Q: The target is a dehydrogenase from Paenibacillaceae, possibly just one domain of it: MKHQAKNQQPELPKARNIRRTCQSELYRAIKRMKVWIPEDKVKAAEKLYFQKVAANLVWIHENRSNRQKQLEWWEAHVCDELVAILEVDRQRFADAFKDAYGG

The starting minibinder is: MSSFFDSLFGPEFTPEFFRAILRSFREEGVDPEVELQLIRQYLEYRRLNGGGARRRRRRRRRRAA

A: Every structure and outcome here is a prediction, with no measured affinity behind it.

Q: What does p.Phe25Tyr do to the binder?

A: Predicted affinity increases. Phe25, in the binder's first helix, rests against target Ala15 and Ala54. Tyrosine keeps that packing, and its hydroxyl can account for a new hydrogen bond to the Ala54 backbone, a plausible source of the gain. This mutant becomes the best design so far.

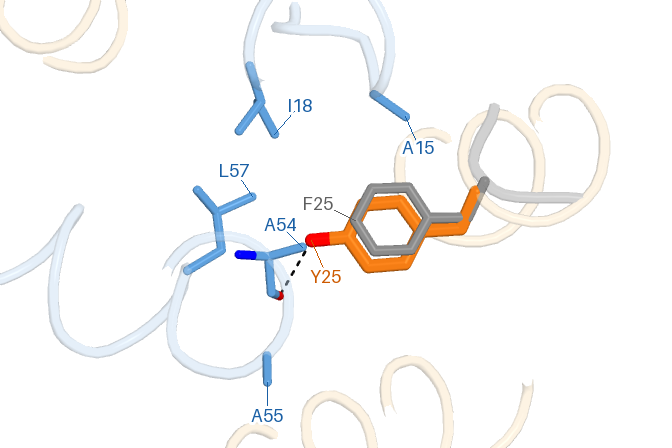
p.Phe25Tyr near target Ala15 and Ala54, with the old side chain gray, the new one orange and target residues blue. Only one of the repeated predictions is pictured each time, with dashes for its possible hydrogen bonds; the text counts only contacts that most of the models share.

Q: What about adding p.Gly10Lys/p.Tyr25Ile/p.Gln41Arg?

A: Predicted affinity is lower, so these edits are dropped. Lys10, in the binder's opening loop, finds no stable partner. Ile25 only grazes target Ala15 and Ala54 and loses the hydrogen bond. In the second helix, Arg41 still bonds to target Asn56 but gives up glutamine's bonds to the backbone of Val58 and Trp59. Either loss could matter.

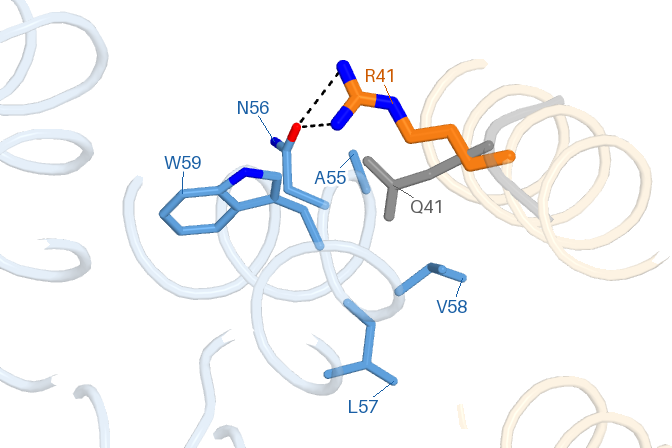
p.Gln41Arg beside target Asn56, Val58 and Trp59.

Q: How does p.Glu12Ser fare?

A: Predicted affinity is essentially unchanged. Glutamate and serine alike just brush target His61 from the loop, so the charge seems to contribute little. Glu12 stays.

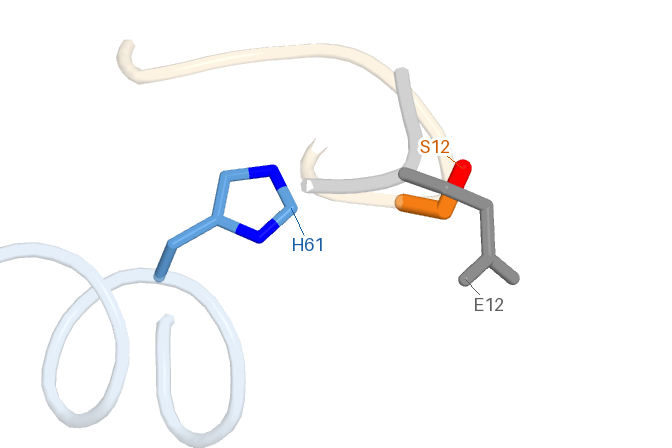
p.Glu12Ser next to target His61.

Q: And p.Val30Phe?

A: It is predicted to diminish binding sharply. Val30, in the loop between the binder's helices, sits against target Phe50. The mutant cannot be placed reliably on the target, so I can only infer that the ring is too bulky here. Valine is kept.

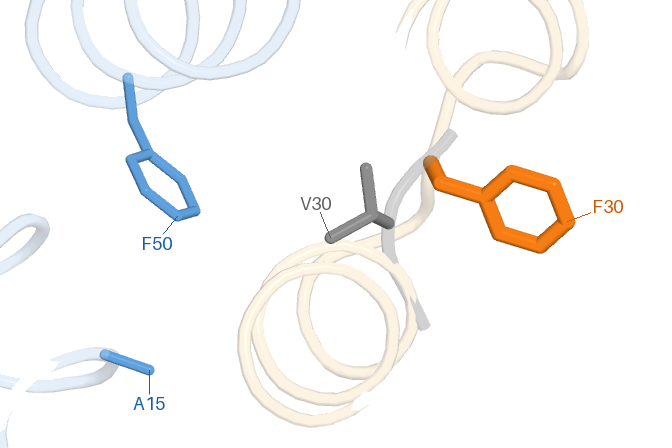
p.Val30Phe with target Ala15 and Phe50.

Q: What happens with p.Ile21Lys?

A: Predicted affinity decreases steeply, and the edit is discarded. Ile21, in the first helix, nestles against target Pro13 and Leu57. No dependable binding arrangement emerges with lysine, whose charge and long, flexible chain probably fit this nonpolar patch poorly.

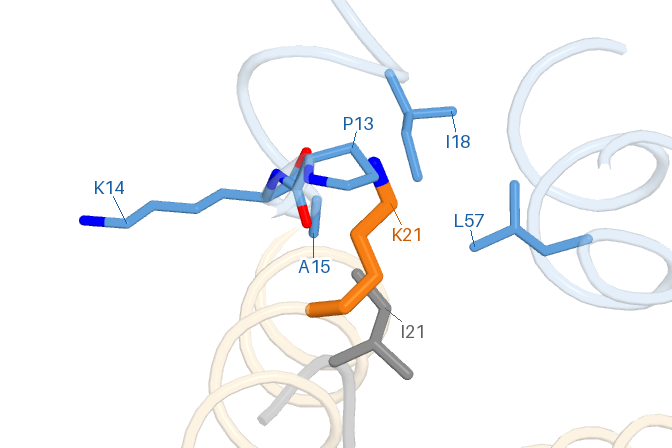
p.Ile21Lys laid onto the earlier design's pose, near target Pro13 and Leu57.

Q: What comes of p.Met1Leu/p.Ser7Arg/p.Tyr25Phe?

A: The combination is predicted to be damaging and is set aside. At the binder's tip, Leu1 retains methionine's contact with target Tyr101 and adds Glu25. Ser7 only skimmed target Pro10, and Arg7 makes no lasting contact. Phe25 loses the bond to the target's Ala54 backbone. That reverses the first mutant's edit and could explain the decline, though the others may contribute.

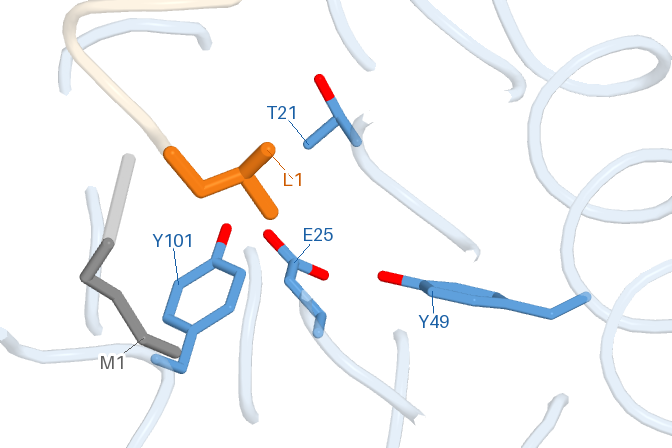
p.Met1Leu near target Glu25 and Tyr101, with the old binder laid onto the new pose.

Q: What does p.Tyr25Leu give?

A: Predicted affinity stays about level. Leucine cannot bond to the target's Ala54 backbone, but it still packs against Ala15 and Ala54 and also reaches Phe50. The hydrogen bond therefore looks dispensable when a different nonpolar fit compensates. The best design so far keeps Tyr25.

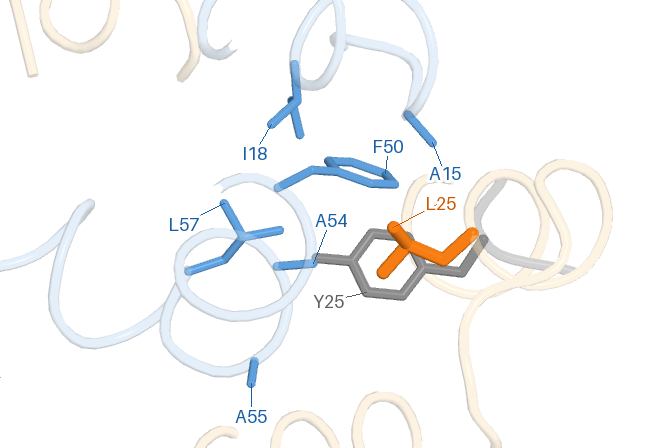
p.Tyr25Leu among target Ala15, Phe50 and Ala54.

Q: How about p.Phe9Met?

A: The edit is predicted to be tolerated. In the best design so far, loop residue Phe9 leans on target Arg64, whereas methionine lies against Leu57, Ile60 and His61. An aromatic ring seems unnecessary, but with nothing gained, Phe9 remains.

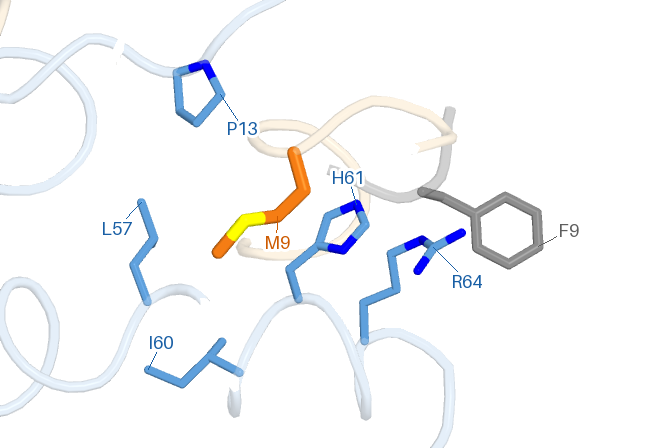
p.Phe9Met near target Leu57, Ile60, His61 and Arg64, with the old binder laid onto the new pose.

Q: What is the effect of p.Phe4Gln/p.Ile21Leu/p.Gln41Ile?

A: Predicted affinity is far lower, and none is retained. Binder Phe4 had touched target Thr21, Ile21 had met Pro13 and Leu57, and Gln41 had bonded to Asn56 and the nearby backbone. Isoleucine's side chain cannot make those bonds, but the mutant has no trustworthy modelled position, and no single edit can be blamed.

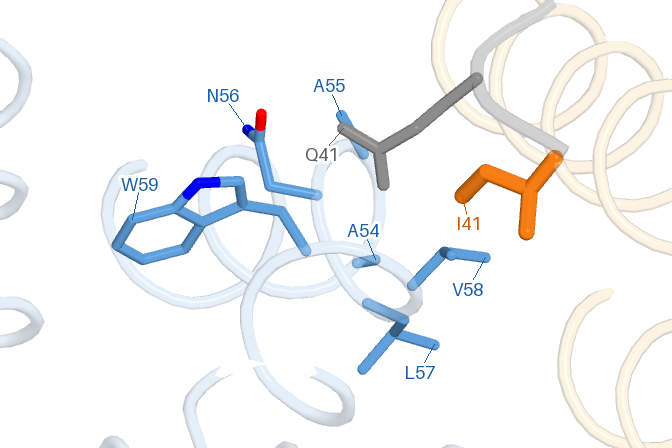
p.Gln41Ile alongside target Asn56, Val58 and Trp59.

Q: And p.Phe4Leu/p.Phe5Ala/p.Phe9Ser?

A: Predicted affinity hardly moves. Leu4 keeps target Thr21, adds Val53 and bonds through its backbone to Glu25. Ala5 trades Thr21, Val53 and Ile60 for Arg64, while Ser9 leaves Arg64 and skims the target's Gln9 to Glu11 stretch. Binder Leu8 now meets target Ile60, suggesting that the loop rearranges to compensate. The edits are not carried forward.

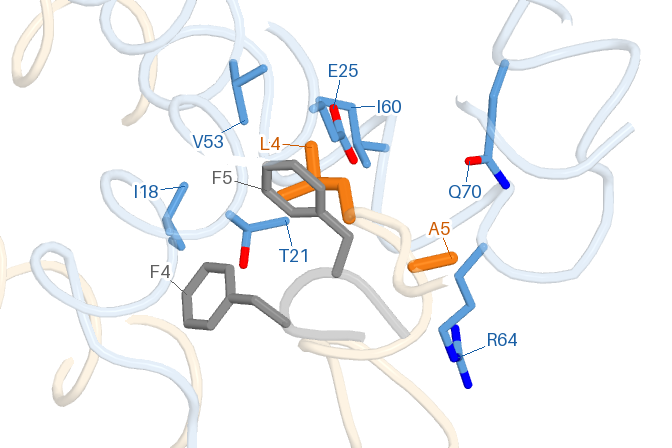
p.Phe4Leu/p.Phe5Ala near target Thr21, Val53, Ile60 and Arg64, with the old binder laid onto the new pose.

Q: What does p.Leu38Phe do?

A: It is predicted to boost binding. From the second helix, Leu38 touched only target Leu57, while phenylalanine spans Ala55, Leu57 and Val58. Broader nonpolar coverage probably outweighs the losses nearby, including those between binder Gln41 and Tyr42 and target Val58. This is now the best design so far.

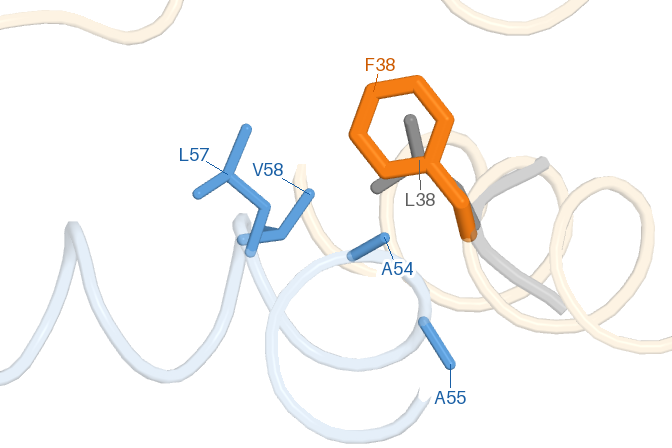
p.Leu38Phe against target Ala55, Leu57 and Val58.

Q: How does p.Phe5Met compare?

A: No real change in affinity is predicted. Phe5 packs against target Val53 and Ile60, whereas methionine only brushes Ile60. That packing appears to count for little, consistent with the earlier mutant carrying alanine here. Phe5 stays.

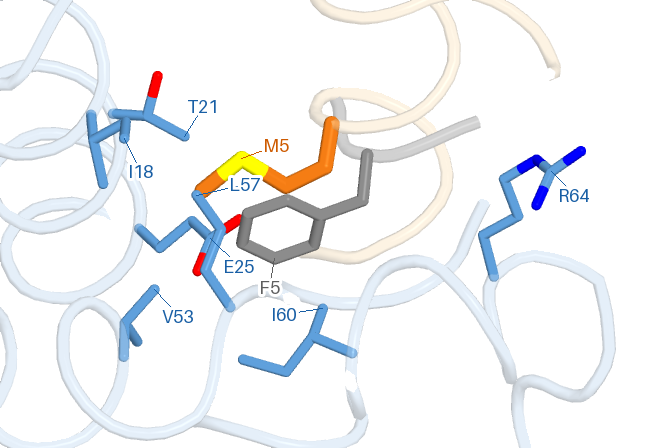
p.Phe5Met near target Val53 and Ile60.

Q: What about p.Gly10Pro/p.Phe17Glu/p.Arg63Ala?

A: Predicted affinity is higher. The binder's new Pro10 preserves glycine's backbone bond to target His61, adds packing against the target's own Pro10 and may stiffen the loop. Glu17, in the first helix, keeps target Leu12 but loses Pro13. Neither arginine nor alanine at position 63, in the tail, makes a persistent contact. Credit cannot be divided, and all three enter the best design so far.

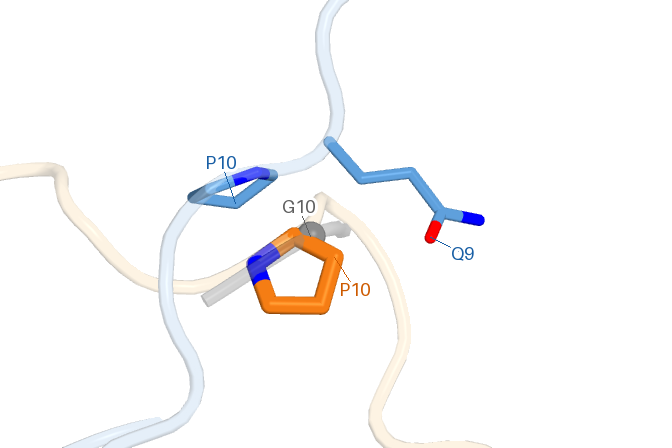
p.Gly10Pro beside target Gln9 and Pro10.

Q: What follows from p.Asp6Glu/p.Tyr25Phe/p.Val34Leu?

A: The set is predicted to be severely damaging and is dropped. Loop residue Asp6 had a salt bridge with target Arg67, but the longer Glu6 lies against Arg64 and Ser65 instead. Phe25 loses target Ile18 and the Ala54 backbone bond, though it gains Ala15. In the second helix, Leu34 keeps target Gln51 and Ala55 but loses Ala54. Any of these could contribute.

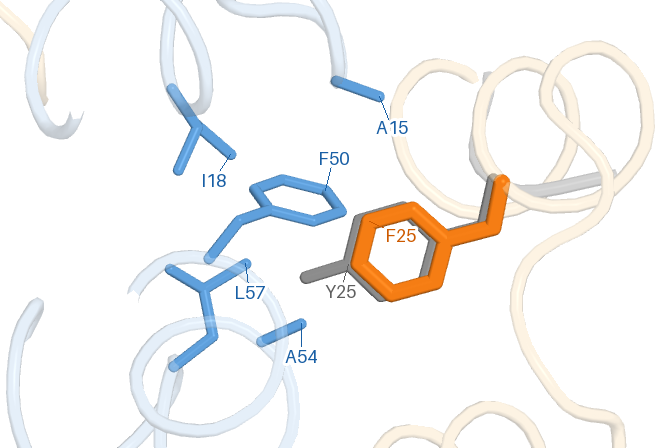
p.Tyr25Phe with target Ala15, Ile18 and Ala54.

Q: And p.Ile21Phe?

A: Predicted affinity falls a long way, so Ile21 stays. The ring keeps target Pro13 and Leu57 and adds Lys14 and Ile18, yet binder Phe9 loses target Pro13 and binder Phe13 loses Val58. The extra bulk may displace its neighbours. Together with the lysine result, this suggests the site needs both nonpolar character and the right shape.

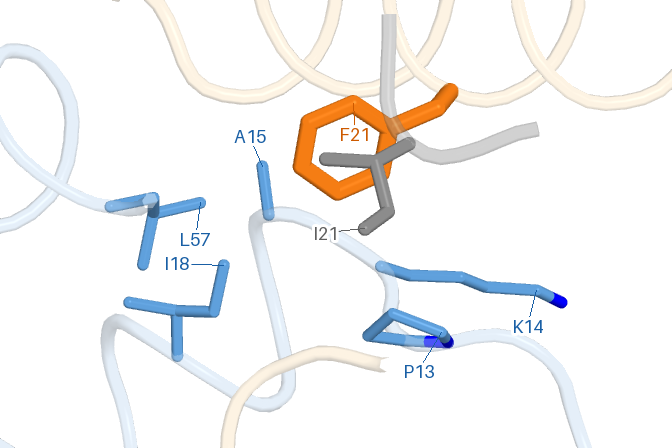
p.Ile21Phe among target Pro13, Lys14, Ile18 and Leu57.

Q: What happens with p.Tyr42Val?

A: Predicted affinity is much lower. Both residues touch target Val58 from the second helix, so the local contact does not explain it. The binder shifts, however, separating its Phe13 from target His61 and its Ile21 from Leu57. Tyrosine may brace the whole arrangement, and it is retained.

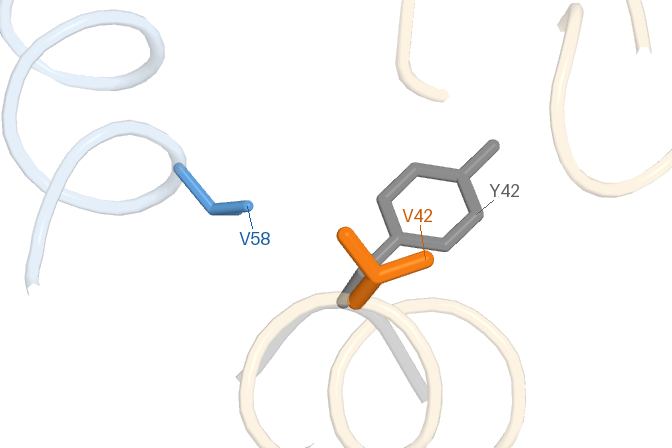
p.Tyr42Val next to target Val58.

Q: How does p.Phe38Leu fare?

A: It is predicted to diminish binding greatly, and Phe38 stays. The ring covered target Leu57 and Val58, and without it the complex cannot be modelled convincingly. This agrees with the earlier gain from phenylalanine, although earlier designs managed with leucine, so the size of the drop may depend on the intervening edits.

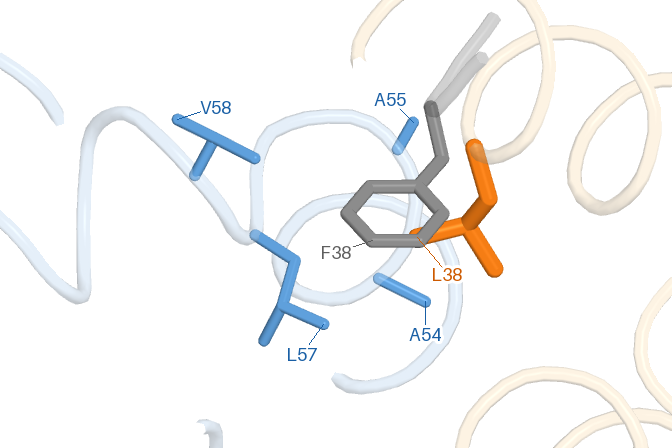
p.Phe38Leu near target Leu57 and Val58.

Q: Which design is best overall?

A: The one carrying p.Gly10Pro/p.Phe17Glu/p.Phe25Tyr/p.Leu38Phe/p.Arg63Ala. Its predicted affinity is far higher than the starting design's, and its interface is modelled with confidence.

Its sequence is: MSSFFDSLFPPEFTPEEFRAILRSYREEGVDPEVELQFIRQYLEYRRLNGGGARRRRRRRRRAAA

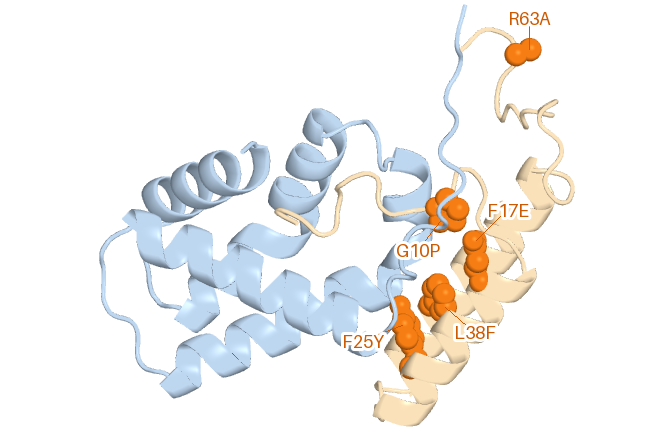
The whole final complex, with the target pale blue, the binder pale orange and side chains that differ from the start as orange spheres.

Q: What does this target want from a binder?

A: The predictions favor well-fitted nonpolar side chains around target Ala54 to Val58 and the neighbouring Pro13 and Phe50. On the binder, that means phenylalanine at 38, isoleucine at 21, a compact valine at 30 and a large tyrosine at 42. Position 25 does best with tyrosine, which bonds to the target's Ala54 backbone, or with leucine.

On weaker evidence from combined edits, they favor keeping binder Gln41 for hydrogen bonds around target Asn56, Asp6 for the salt bridge to Arg67 and Val34 against Ala54, along with the Pro10, Glu17 and Ala63 set. Binder loop positions 4, 5, 9 and 12 appear more forgiving.

The changes to avoid, by these predictions, are lysine or an aromatic ring at 21, extra bulk at 30, and smaller side chains at 38 or 42.